# A nanobody against dTDP-4-dehydrorhamnose 3,5-epimerase

The surface covered by this nanobody is a patch of β-strands and adjoining loops on dTDP-4-dehydrorhamnose 3,5-epimerase from Verrucomicrobiota, where exposed aromatic rings lie among charged side chains. All structures and binding effects here are computed, not measured, and may be mistaken.

Target sequence: MADDQSNDLWRGLSSVARAALQTRDYSDSSLAARLHQTGRVEARELVGGVPPEVGIPGVEVFQRRIFHQRYRGYFGEFAREGESVLGKIGMWPKQWATAKMFAGTSKGFHIHPPAIPADIAPEDWFKRLFVDEPTNYGLRPYDDEQWDVMFFIQGICEMFLIDERAGMPRKKMRFIIEGDDLRGDNNVGVVIPAGVAHAIRSASSQDLIMVYGTSTKFLPENEGRIEHAIETPETPADWEKFWDLV

Starting nanobody: QVQLQESGGGLVQAGDSLRLSCAASGRSLSDDVMGWFRQAPGKEREFVAASYSFTDYADSVKGRFTISRNNAKNTVYLQMNSLKPEDTAVYYCVALLGKGVKDIDDPSEYDYWGQGTQVTVSS

A model of the two together, with the target as the first chain:
């Protein structure tokens, strides 16, 4: 594809993004600036919640119980029914899955459409879900909202979230989660509400292994996807440009 | 808020058995780690045993000591069999309530400590 000049949109957007980054106050080390713009946030910083003006309402990061046993390894709970944020939202997964991603790969964006409000026609609701970058979403709404809870047992996950819920500011969150093999305070669980689009990237030389629960059972005709006109990039530099456009 | 009170220490002969009890008050600890550390004179606090959904023991006491709980009484026990002079120490009941990533054999991880009960094993 010989389009280095025809890709001036990317270079122009990169130049515009570079100019915007140069006019940004990089001395602003606030959680908001790091969470939305630079991606220099570790999951442990989000435990206990963030103010709604900073984070995406309903996205919750919580501590697990993980006990290291000097000569045996470790014992780790994922979550307890009725505890913490899961208790507050009345969520307990109906389906559990594991996934492995080779080091350096990415997956997303995926979205579970929220329940349709009674006073909105379905087609109008779906138009609101894709307000900035219309994509093919040829799916029907779930009968019940699907929330996800995610855990990582190996590698480093970079989590990317976009709030696509109608009536919400379209906020973005970007942060690092560490798998249990990298023991520390970043060994957390993450709750993702319906209508929050999510993508993950393997951010280490190790394969990423995750375990996740969903509040509903898988129905392939109900799965939603945000398809950006520019395909998901495979390199860190291309990912930064992609993140600035979405 | 949590208080831990040990009982059952004393002077015994090598080879004897002894049972320590620890009553907790202030809140139920049924969902938390409870355990025992010990400290001999001039030594650092040493992990002995812990109870949660698992049990774990220091190598020096495996097969001789057994930790157990009665959650209805908010009480943890340490059954100590085949006691040796090197088991002589002050035994502390401990509780770990916090979430996160913890080393169960590290005394700094534990939120609450009892006053201790002396166990002396003469040869």
């Amino acid at each position: 594809m010989a389009d280095d000049q025809s890709n001036d949109l990317w270079r122009g957007l990169s130049s515009v993004a570079r100019a915007a980054l140069q006019t940004r106050d990089y001395s602003d080390s606030s959680l908001a600036a790091r969470l939305h713009q630079t991606g220099r946030v570790e999951a442990r910083e989000l435990v206990g919640g963030v103010p709604p003006e900073v984070g995406i309402p309903g996205v919750e990061v919580f501590q697990r119980r993980i006990f290291h046993q000097r000569y045996r390894g470790y014992f780790g709970e994922f979550a307890r029914e009725g505890e913490s944020v899961l208790g507050k939202i009345g969520m307990w997964p109906k389906q559990w899955a594991t996934a492995k991603m080779f080091a350096g790969t990415s997956k997303g964006f995926h979205i579970h459409p929220p329940a349709i409000p009674a006073d909105i026609a379905p087609e109008d609701w779906f138009k609101r879900l894709f307000v900035d970058e219309p994509t093919n979403y040829g799916l029907r709404p779930y009968d019940d909202e699907q929330w996800d809870v995610m855990f990582f047992i190996q590698g480093i996950c970079e989590m990317f979230l976009i709030d696509e819920r109608a009536g919400m500011p379209r906020k973005k969150m970007r942060f690092i989660i560490e798998g249990d093999d990298l023991r520390g305070d970043n060994n957390v669980g993450v709750v993702i509400p319906a209508g929050v689009a999510h993508a993950i990237r393997s951010a280490s030389s190790q394969d990423l292994i995750m375990v996740y629960g969903t509040s509903t059972k898988f129905l392939p005709e109900n799965e939603g996807r945000i398809e950006h006109a520019i395909e998901t990039p495979e390199t860190p530099a291309d990912w930064e440009k992609f993140w600035d456009l979405v | 808020q949590v208080q831990l009170q040990e009982s059952g220490g004393g002077l015994v002969q090598a080879g004897d058995s002894l049972r320590l009890s620890c009553a907790a008050s202030g809140r139920s600890l049924s969902d938390d780690v409870m355990g025992w550390f010990r400290q001999a004179p001039g030594k650092e606090r040493e992990f002995v045993a812990a109870s949660y959904s698992f049990t774990d023991y220091a190598d020096s006491v495996k097969g001789r000591f057994t930790i157990s709980r009665n959650n209805a009484k908010n009480t943890v026990y340490l059954q100590m069999n085949s006691l040796k002079p090197e088991d002589t120490a002050v035994y502390y009941c401990v509780a770990l309530l916090g979430k996160g990533v913890k080393d169960i054999d590290d005394p700094s991880e534990y939120d609450y400590w009892g006053q201790g009960t002396q166990v002396t094993v003469s040869s």

Residues are numbered sequentially along each chain, without an antibody numbering scheme. Each candidate applies its swaps to the best design so far and is compared with it.

In the starting model, the binder's CDR3 pairs its backbone with the target's Arg64, Ile66 and His68. Hydrophobic side chains from all three CDRs gather around the target's Phe67, while the binder's Asp31 and Tyr52 make polar contacts with the target's Arg80.

## Around the target's Phe67

Predicted binding strength for the D31T/F54N/L96T/D103E variant seems far lower than for the starting design. Before these swaps, the binder's Phe54 and Leu96 rest against the target's Phe67, with Phe54 also reaching Phe75. The binder's Asp31 and Asp103 form salt bridges with the target's Arg80 and Arg183, respectively. The candidate cannot be placed reliably, so its contacts are unknown, but smaller, polar residues plausibly cover the aromatic rings less well.

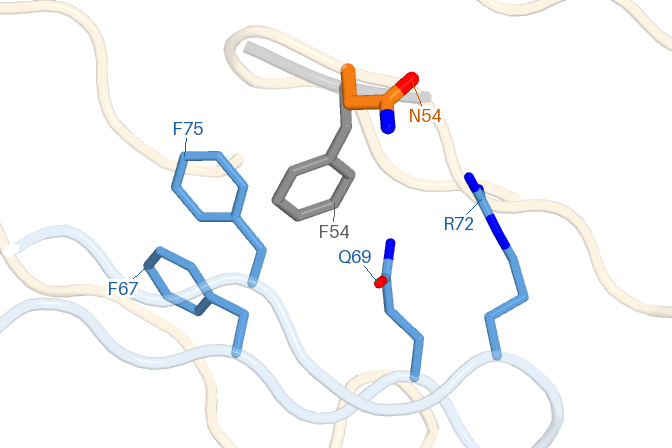
F54N, laid onto the earlier design's pose near the target's Phe67, Gln69, Arg72 and Phe75, with the old side chain gray, the new one orange and target residues blue. Here and below, any dashes link polar atoms that lie close in one sampled model; a bond that most other predictions lack is treated as absent in the text.

For the S53G/L96Y variant, the modelled interface binds much worse. The binder's Ser53 only grazes the target's Phe75, and glycine there could loosen CDR2. Tyrosine may be too bulky for the space that Leu96 fills beside the target's Phe67. No dependable pose emerges to separate these explanations.

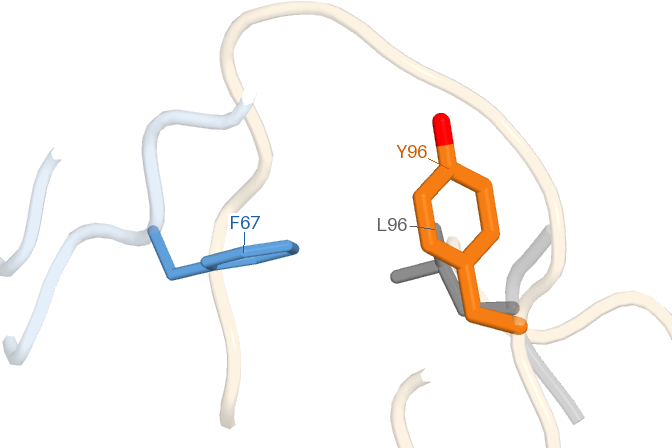
L96Y beside the target's Phe67.

## CDR3 and the neighboring aromatic patch

One would expect the K99S/K102N variant, compared with the best design so far, to bind the target more weakly. The binder's Asn102 preserves the lysine's backbone hydrogen bonds to the target's Ile66 and His68, and its contact with Phe67. Position 99 changes more. Lysine lies along the target's Gln63 and Arg65, close to the latter's like charge, forms a salt bridge with Glu83 and hydrogen-bonds to Ser84, whereas serine merely brushes Gln63, Arg64 and Arg65.

Elsewhere, the binder's Val101 loses the target's Asn187, and Asp31 gains a backbone hydrogen bond to the target's Arg65 but nears the like-charged Glu83. Serine may simply be too short to replace what lysine provides, although neither swap is tested alone.

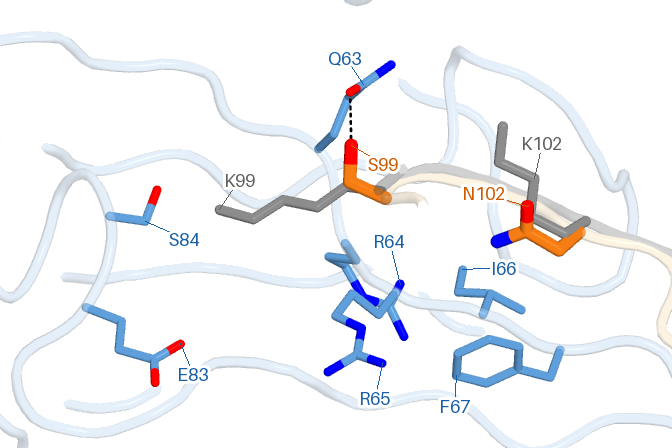
K102N and K99S with the target's Gln63 to Phe67, Glu83 and Ser84.

Probably, F54S/D103W leaves the binder holding the target much less tightly, as modelled. Serine removes the binder's ring from the target's Phe67 and Phe75, and tryptophan replaces the acid paired with the target's Arg183. Either loss could matter, and the variant's position on the target is unresolved.

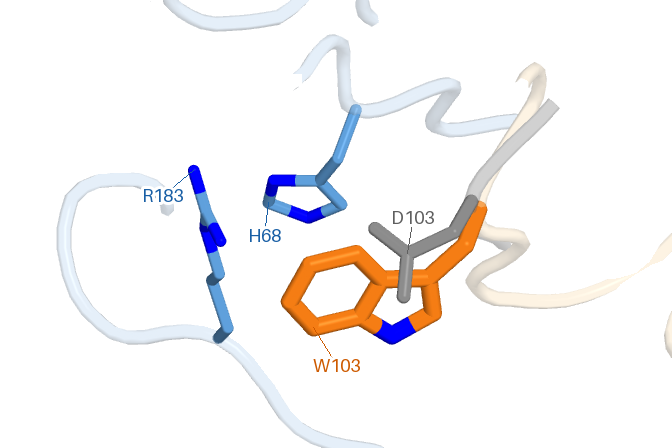
D103W near the target's His68 and Arg183.

In the presence of L96I/G100S, predicted binding appears greatly diminished. The binder's Gly100 hydrogen-bonds through its backbone to the target's Arg64 and Ile66, possibly in a conformation that a side chain would disturb. Isoleucine at 96 stays hydrophobic but branches nearer the backbone than leucine, which may fit the target's Phe67 poorly. Both ideas remain inferences, since no trustworthy complex forms.

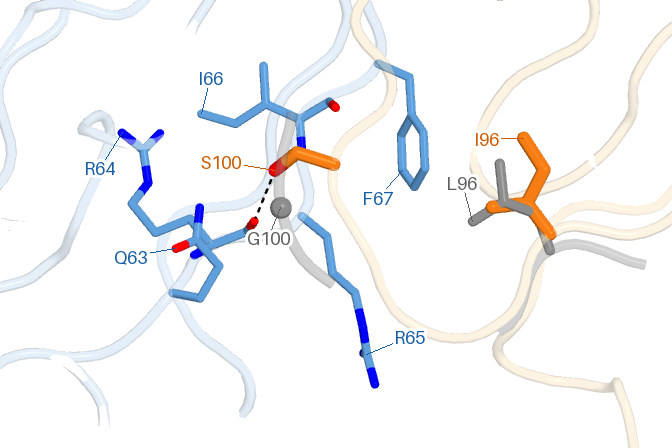
G100S and L96I along the target's Gln63 to Phe67.

Computed binding strength for the D31N/F54H/D56L/I104V variant seems far below that of the best design so far. Asparagine cannot sustain the salt bridge from the binder's Asp31 to the target's Arg80, and histidine offers Phe67 and Phe75 a smaller, more polar ring. Leucine replaces an aspartate touching the target's Gln69, while valine shortens the binder's Ile104, which covers both Phe67 and Gln69. With the pose uncertain, no single swap can be blamed.

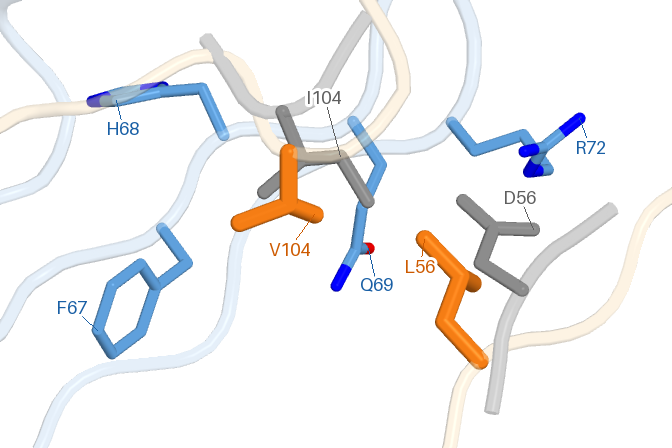
I104V and D56L near the target's Phe67, His68, Gln69 and Arg72.

For the V101I/D103N variant, the predicted interface binds worse. The binder's Val101 nestles among the target's Ile66, Arg183, Gly184 and Asn187, where an extra methyl group might crowd it. Asparagine at 103 keeps aspartate's shape but lacks the charge that pairs with the target's Arg183. The new contacts cannot be established.

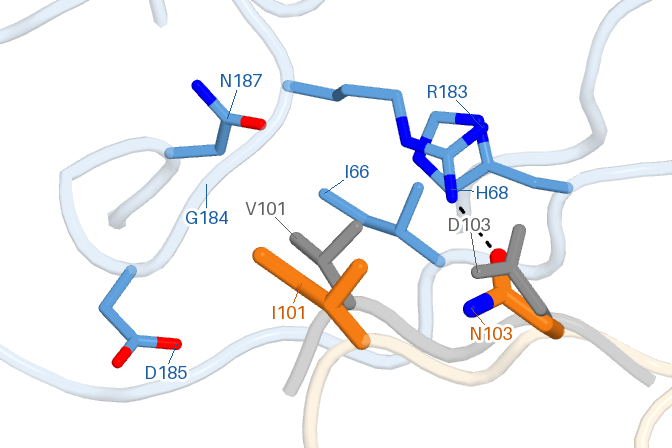
V101I and D103N with the target's Ile66, His68, Arg183, Gly184, Asp185 and Asn187.

## CDR1, CDR2 and the flanking arginines

One would expect the V33L/F54I/D59I/D105Q variant to bind the target far more weakly than the best design so far. The binder's Asp59 and Asp105 make only glancing contact with the target's Tyr71 and Arg70, respectively, whereas Val33 and Phe54 sit directly against Phe67. No credible pose is found, but the result suggests that hydrophobicity alone may not suffice there and that shape also counts.

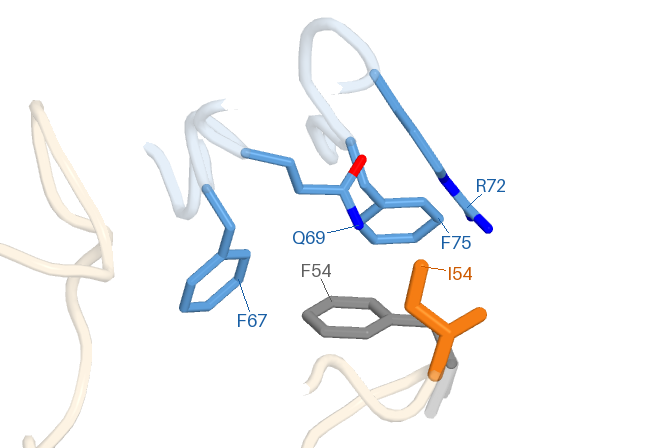
F54I near the target's Phe67, Gln69, Arg72 and Phe75.

By prediction, D31Y/D105Q probably leaves the binder attached less tightly. Both swaps remove an acid near a target arginine, but only the binder's Asp31 forms a salt bridge, with Arg80. Losing that pairing is a reasonable explanation, though the variant has no settled placement to confirm it.

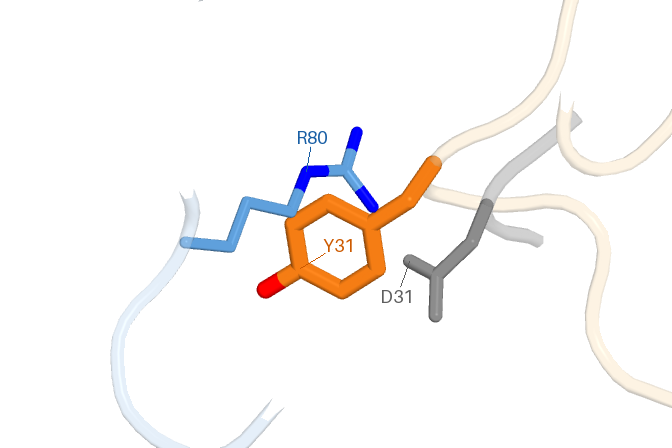
D31Y beside the target's Arg80.

In the presence of Y52N/S53R/K99L/D103G, modelled binding appears sharply diminished. The binder's Tyr52 does double duty, lying against the target's Phe67, Phe75 and Glu77 while hydrogen-bonding to Glu77 and Arg80. Asparagine is probably too small to do both. The other swaps put a long cation near the target's Phe75 and remove the charges paired with its Glu83 and Arg183. The pose is undetermined, and the individual effects cannot be separated.

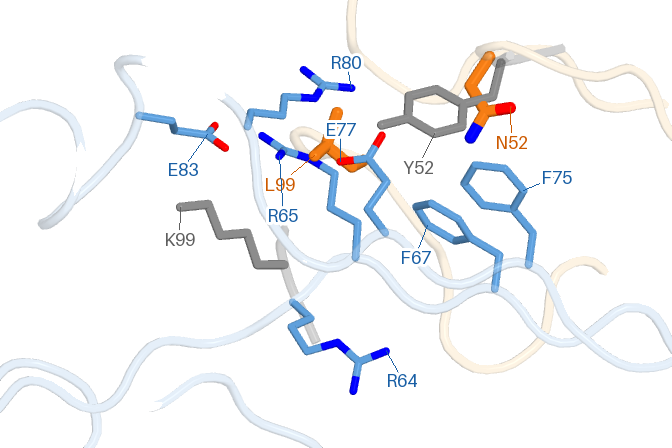
K99L and Y52N, laid onto the earlier design's pose, with the target's Arg64, Arg65, Phe67, Phe75, Glu77, Arg80 and Glu83.

## The target's Arg70 loop

Predicted binding strength for the D59N/D105Y variant seems higher than for the best design so far. Where the binder's Asp105 only skims the target's Arg70, tyrosine lies against Gln69, Arg70 and Tyr71, a mixed surface suited to a broad ring with a polar tip. The binder's Asp103 switches its salt bridge from the target's Arg183 to Arg70, and Ser53 settles against the target's Phe75. Asn59 makes no lasting contact, so tyrosine is the likelier contributor, though it is not tested alone. Both swaps are carried forward.

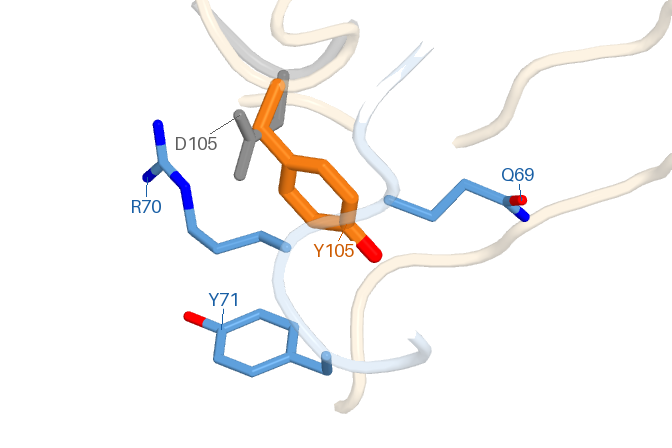
D105Y with the target's Gln69, Arg70 and Tyr71.

For the N59D/L96M/Y105D/E109D variant, the computed interface binds worse. The restored aspartates do find partners: the binder's Asp59 touches the target's Tyr71, and Asp105 forms a salt bridge with Arg70. However, the tyrosine's broad contact is gone, the binder's Asp103 returns to the target's Arg183, Ile104 loses the target's Gln69, and Asp31 loses a backbone hydrogen bond to Arg80. The binder's Met96 meets Phe67 as leucine does, and position 109 has no steady contact. A salt bridge from position 105 apparently does not make up for the ring.

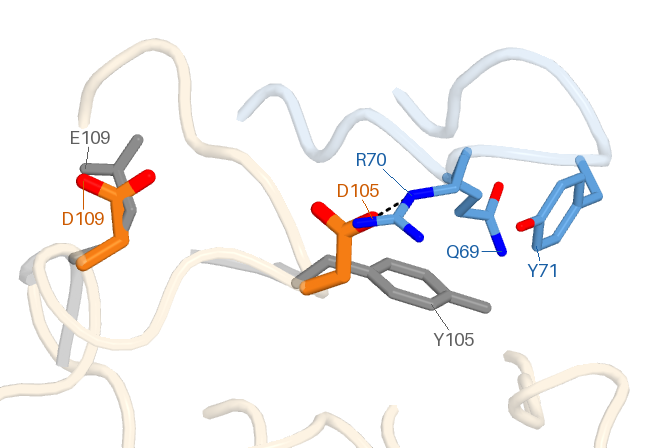
Y105D and E109D, shown with the target's Gln69, Arg70 and Tyr71.

## From the target's Arg65 to Arg80

One would expect the S53R/L96M/K99L/E109D variant to bind the target more tightly than the best design so far. The binder's Leu99 rests against the target's Gln63 and Arg65. It gives up the lysine's bonds to Glu83 and Ser84 but removes the positive charge beside Arg65 and, unlike serine, retains substantial contact, which may explain the gain.

The binder's Arg53 stays against the target's Phe75 but brings a like charge near Arg80, so its contacts show no obvious benefit. Met96 keeps the contact with Phe67, Asp109 has no steady partner, and the binder's Asp56 loses the target's Gln69. Each of these swaps also occurs in a candidate predicted to bind worse, so the credit belongs to the combination. All four are carried forward.

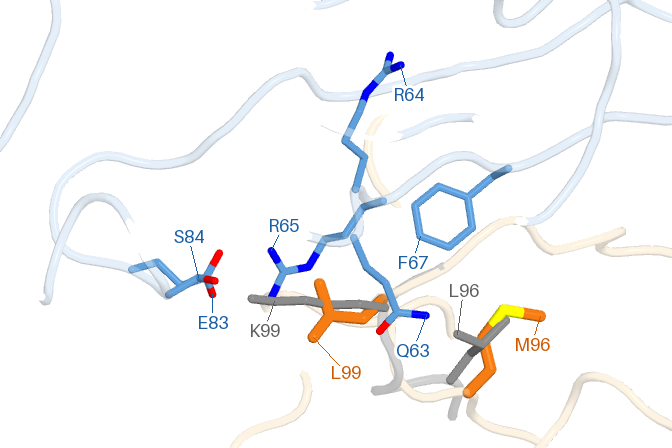
K99L and L96M with the target's Gln63, Arg64, Arg65, Phe67, Glu83 and Ser84.

Probably, F54L/G100L/K102Q/D106E leaves the binder with a much looser predicted grip. Leucine at 54 removes a ring that now spans the target's Phe67, Gln69 and Phe75. The binder's Gly100 and Lys102 both pair with the target's backbone, and a bulky residue at 100 could disrupt that register, while Asp106 only fringes the target's Arg70. The model offers no firm pose to check this.

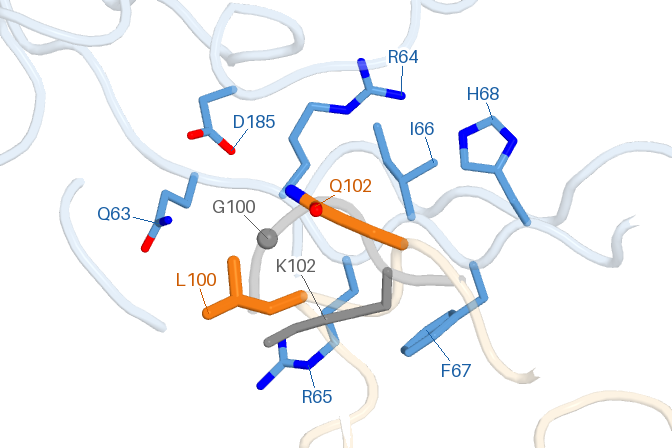
K102Q and G100L, laid onto the earlier design's pose, with the target's Gln63 to His68 and Asp185.

In the presence of D31S/Y52E, computed binding appears greatly diminished. The binder's Ser31 hydrogen-bonds to the target's Arg80 in place of a salt bridge, and Glu52 supplies a new salt bridge to that arginine. However, glutamate gives up the tyrosine's contact with the target's Phe67 and Phe75, and puts a negative charge beside Glu77, formerly a hydrogen-bond partner. Pairing with Arg80 does not seem to offset these costs.

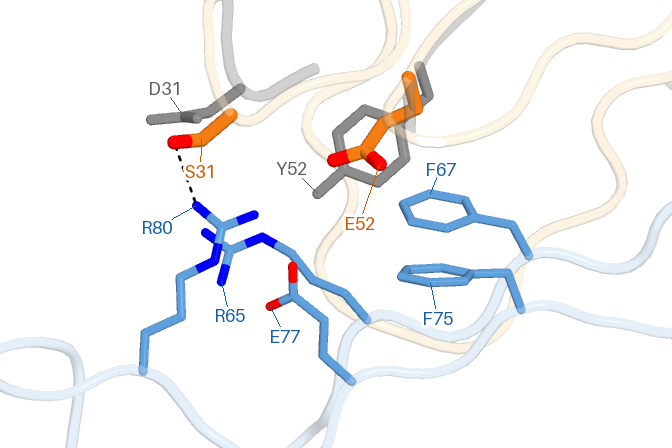
Y52E and D31S with the target's Arg65, Phe67, Phe75, Glu77 and Arg80.

## The interface as a whole

The best design overall carries S53R/D59N/L96M/K99L/D105Y/E109D. It is predicted to bind far better than the starting nanobody, with moderate confidence in the modelled interface.

Final nanobody: QVQLQESGGGLVQAGDSLRLSCAASGRSLSDDVMGWFRQAPGKEREFVAASYRFTDYANSVKGRFTISRNNAKNTVYLQMNSLKPEDTAVYYCVAMLGLGVKDIYDPSDYDYWGQGTQVTVSS

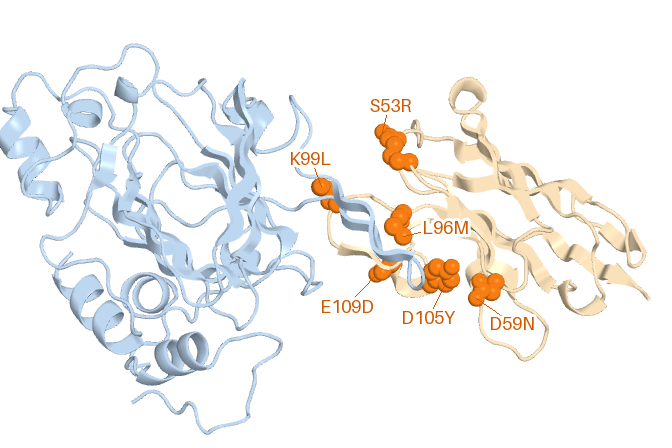
The whole final complex, with the target pale blue, the binder pale orange and side chains that differ from the start as orange spheres.

The predictions favor a closely fitted hydrophobic cover for the target's Phe67 and Phe75, built from the binder's Val33, Tyr52, Phe54, Ile104 and leucine or methionine at 96. They also favor preserving the backbone pairing of CDR3 with the target's Arg64, Ile66 and His68, keeping glycine at 100 and a compact valine at 101. At the margins, the preferred binder has acids at 31 and 103 for the target's Arg80 and Arg70, leucine at 99 along Arg65, and tyrosine at 105 across Gln69 to Tyr71.

Because the swaps come in groups, these preferences are inferred rather than isolated. The predictions argue against replacing the rings at binder positions 52 and 54, adding a side chain at 100, putting an acid next to the target's Glu77, or trading broad contact for a salt bridge.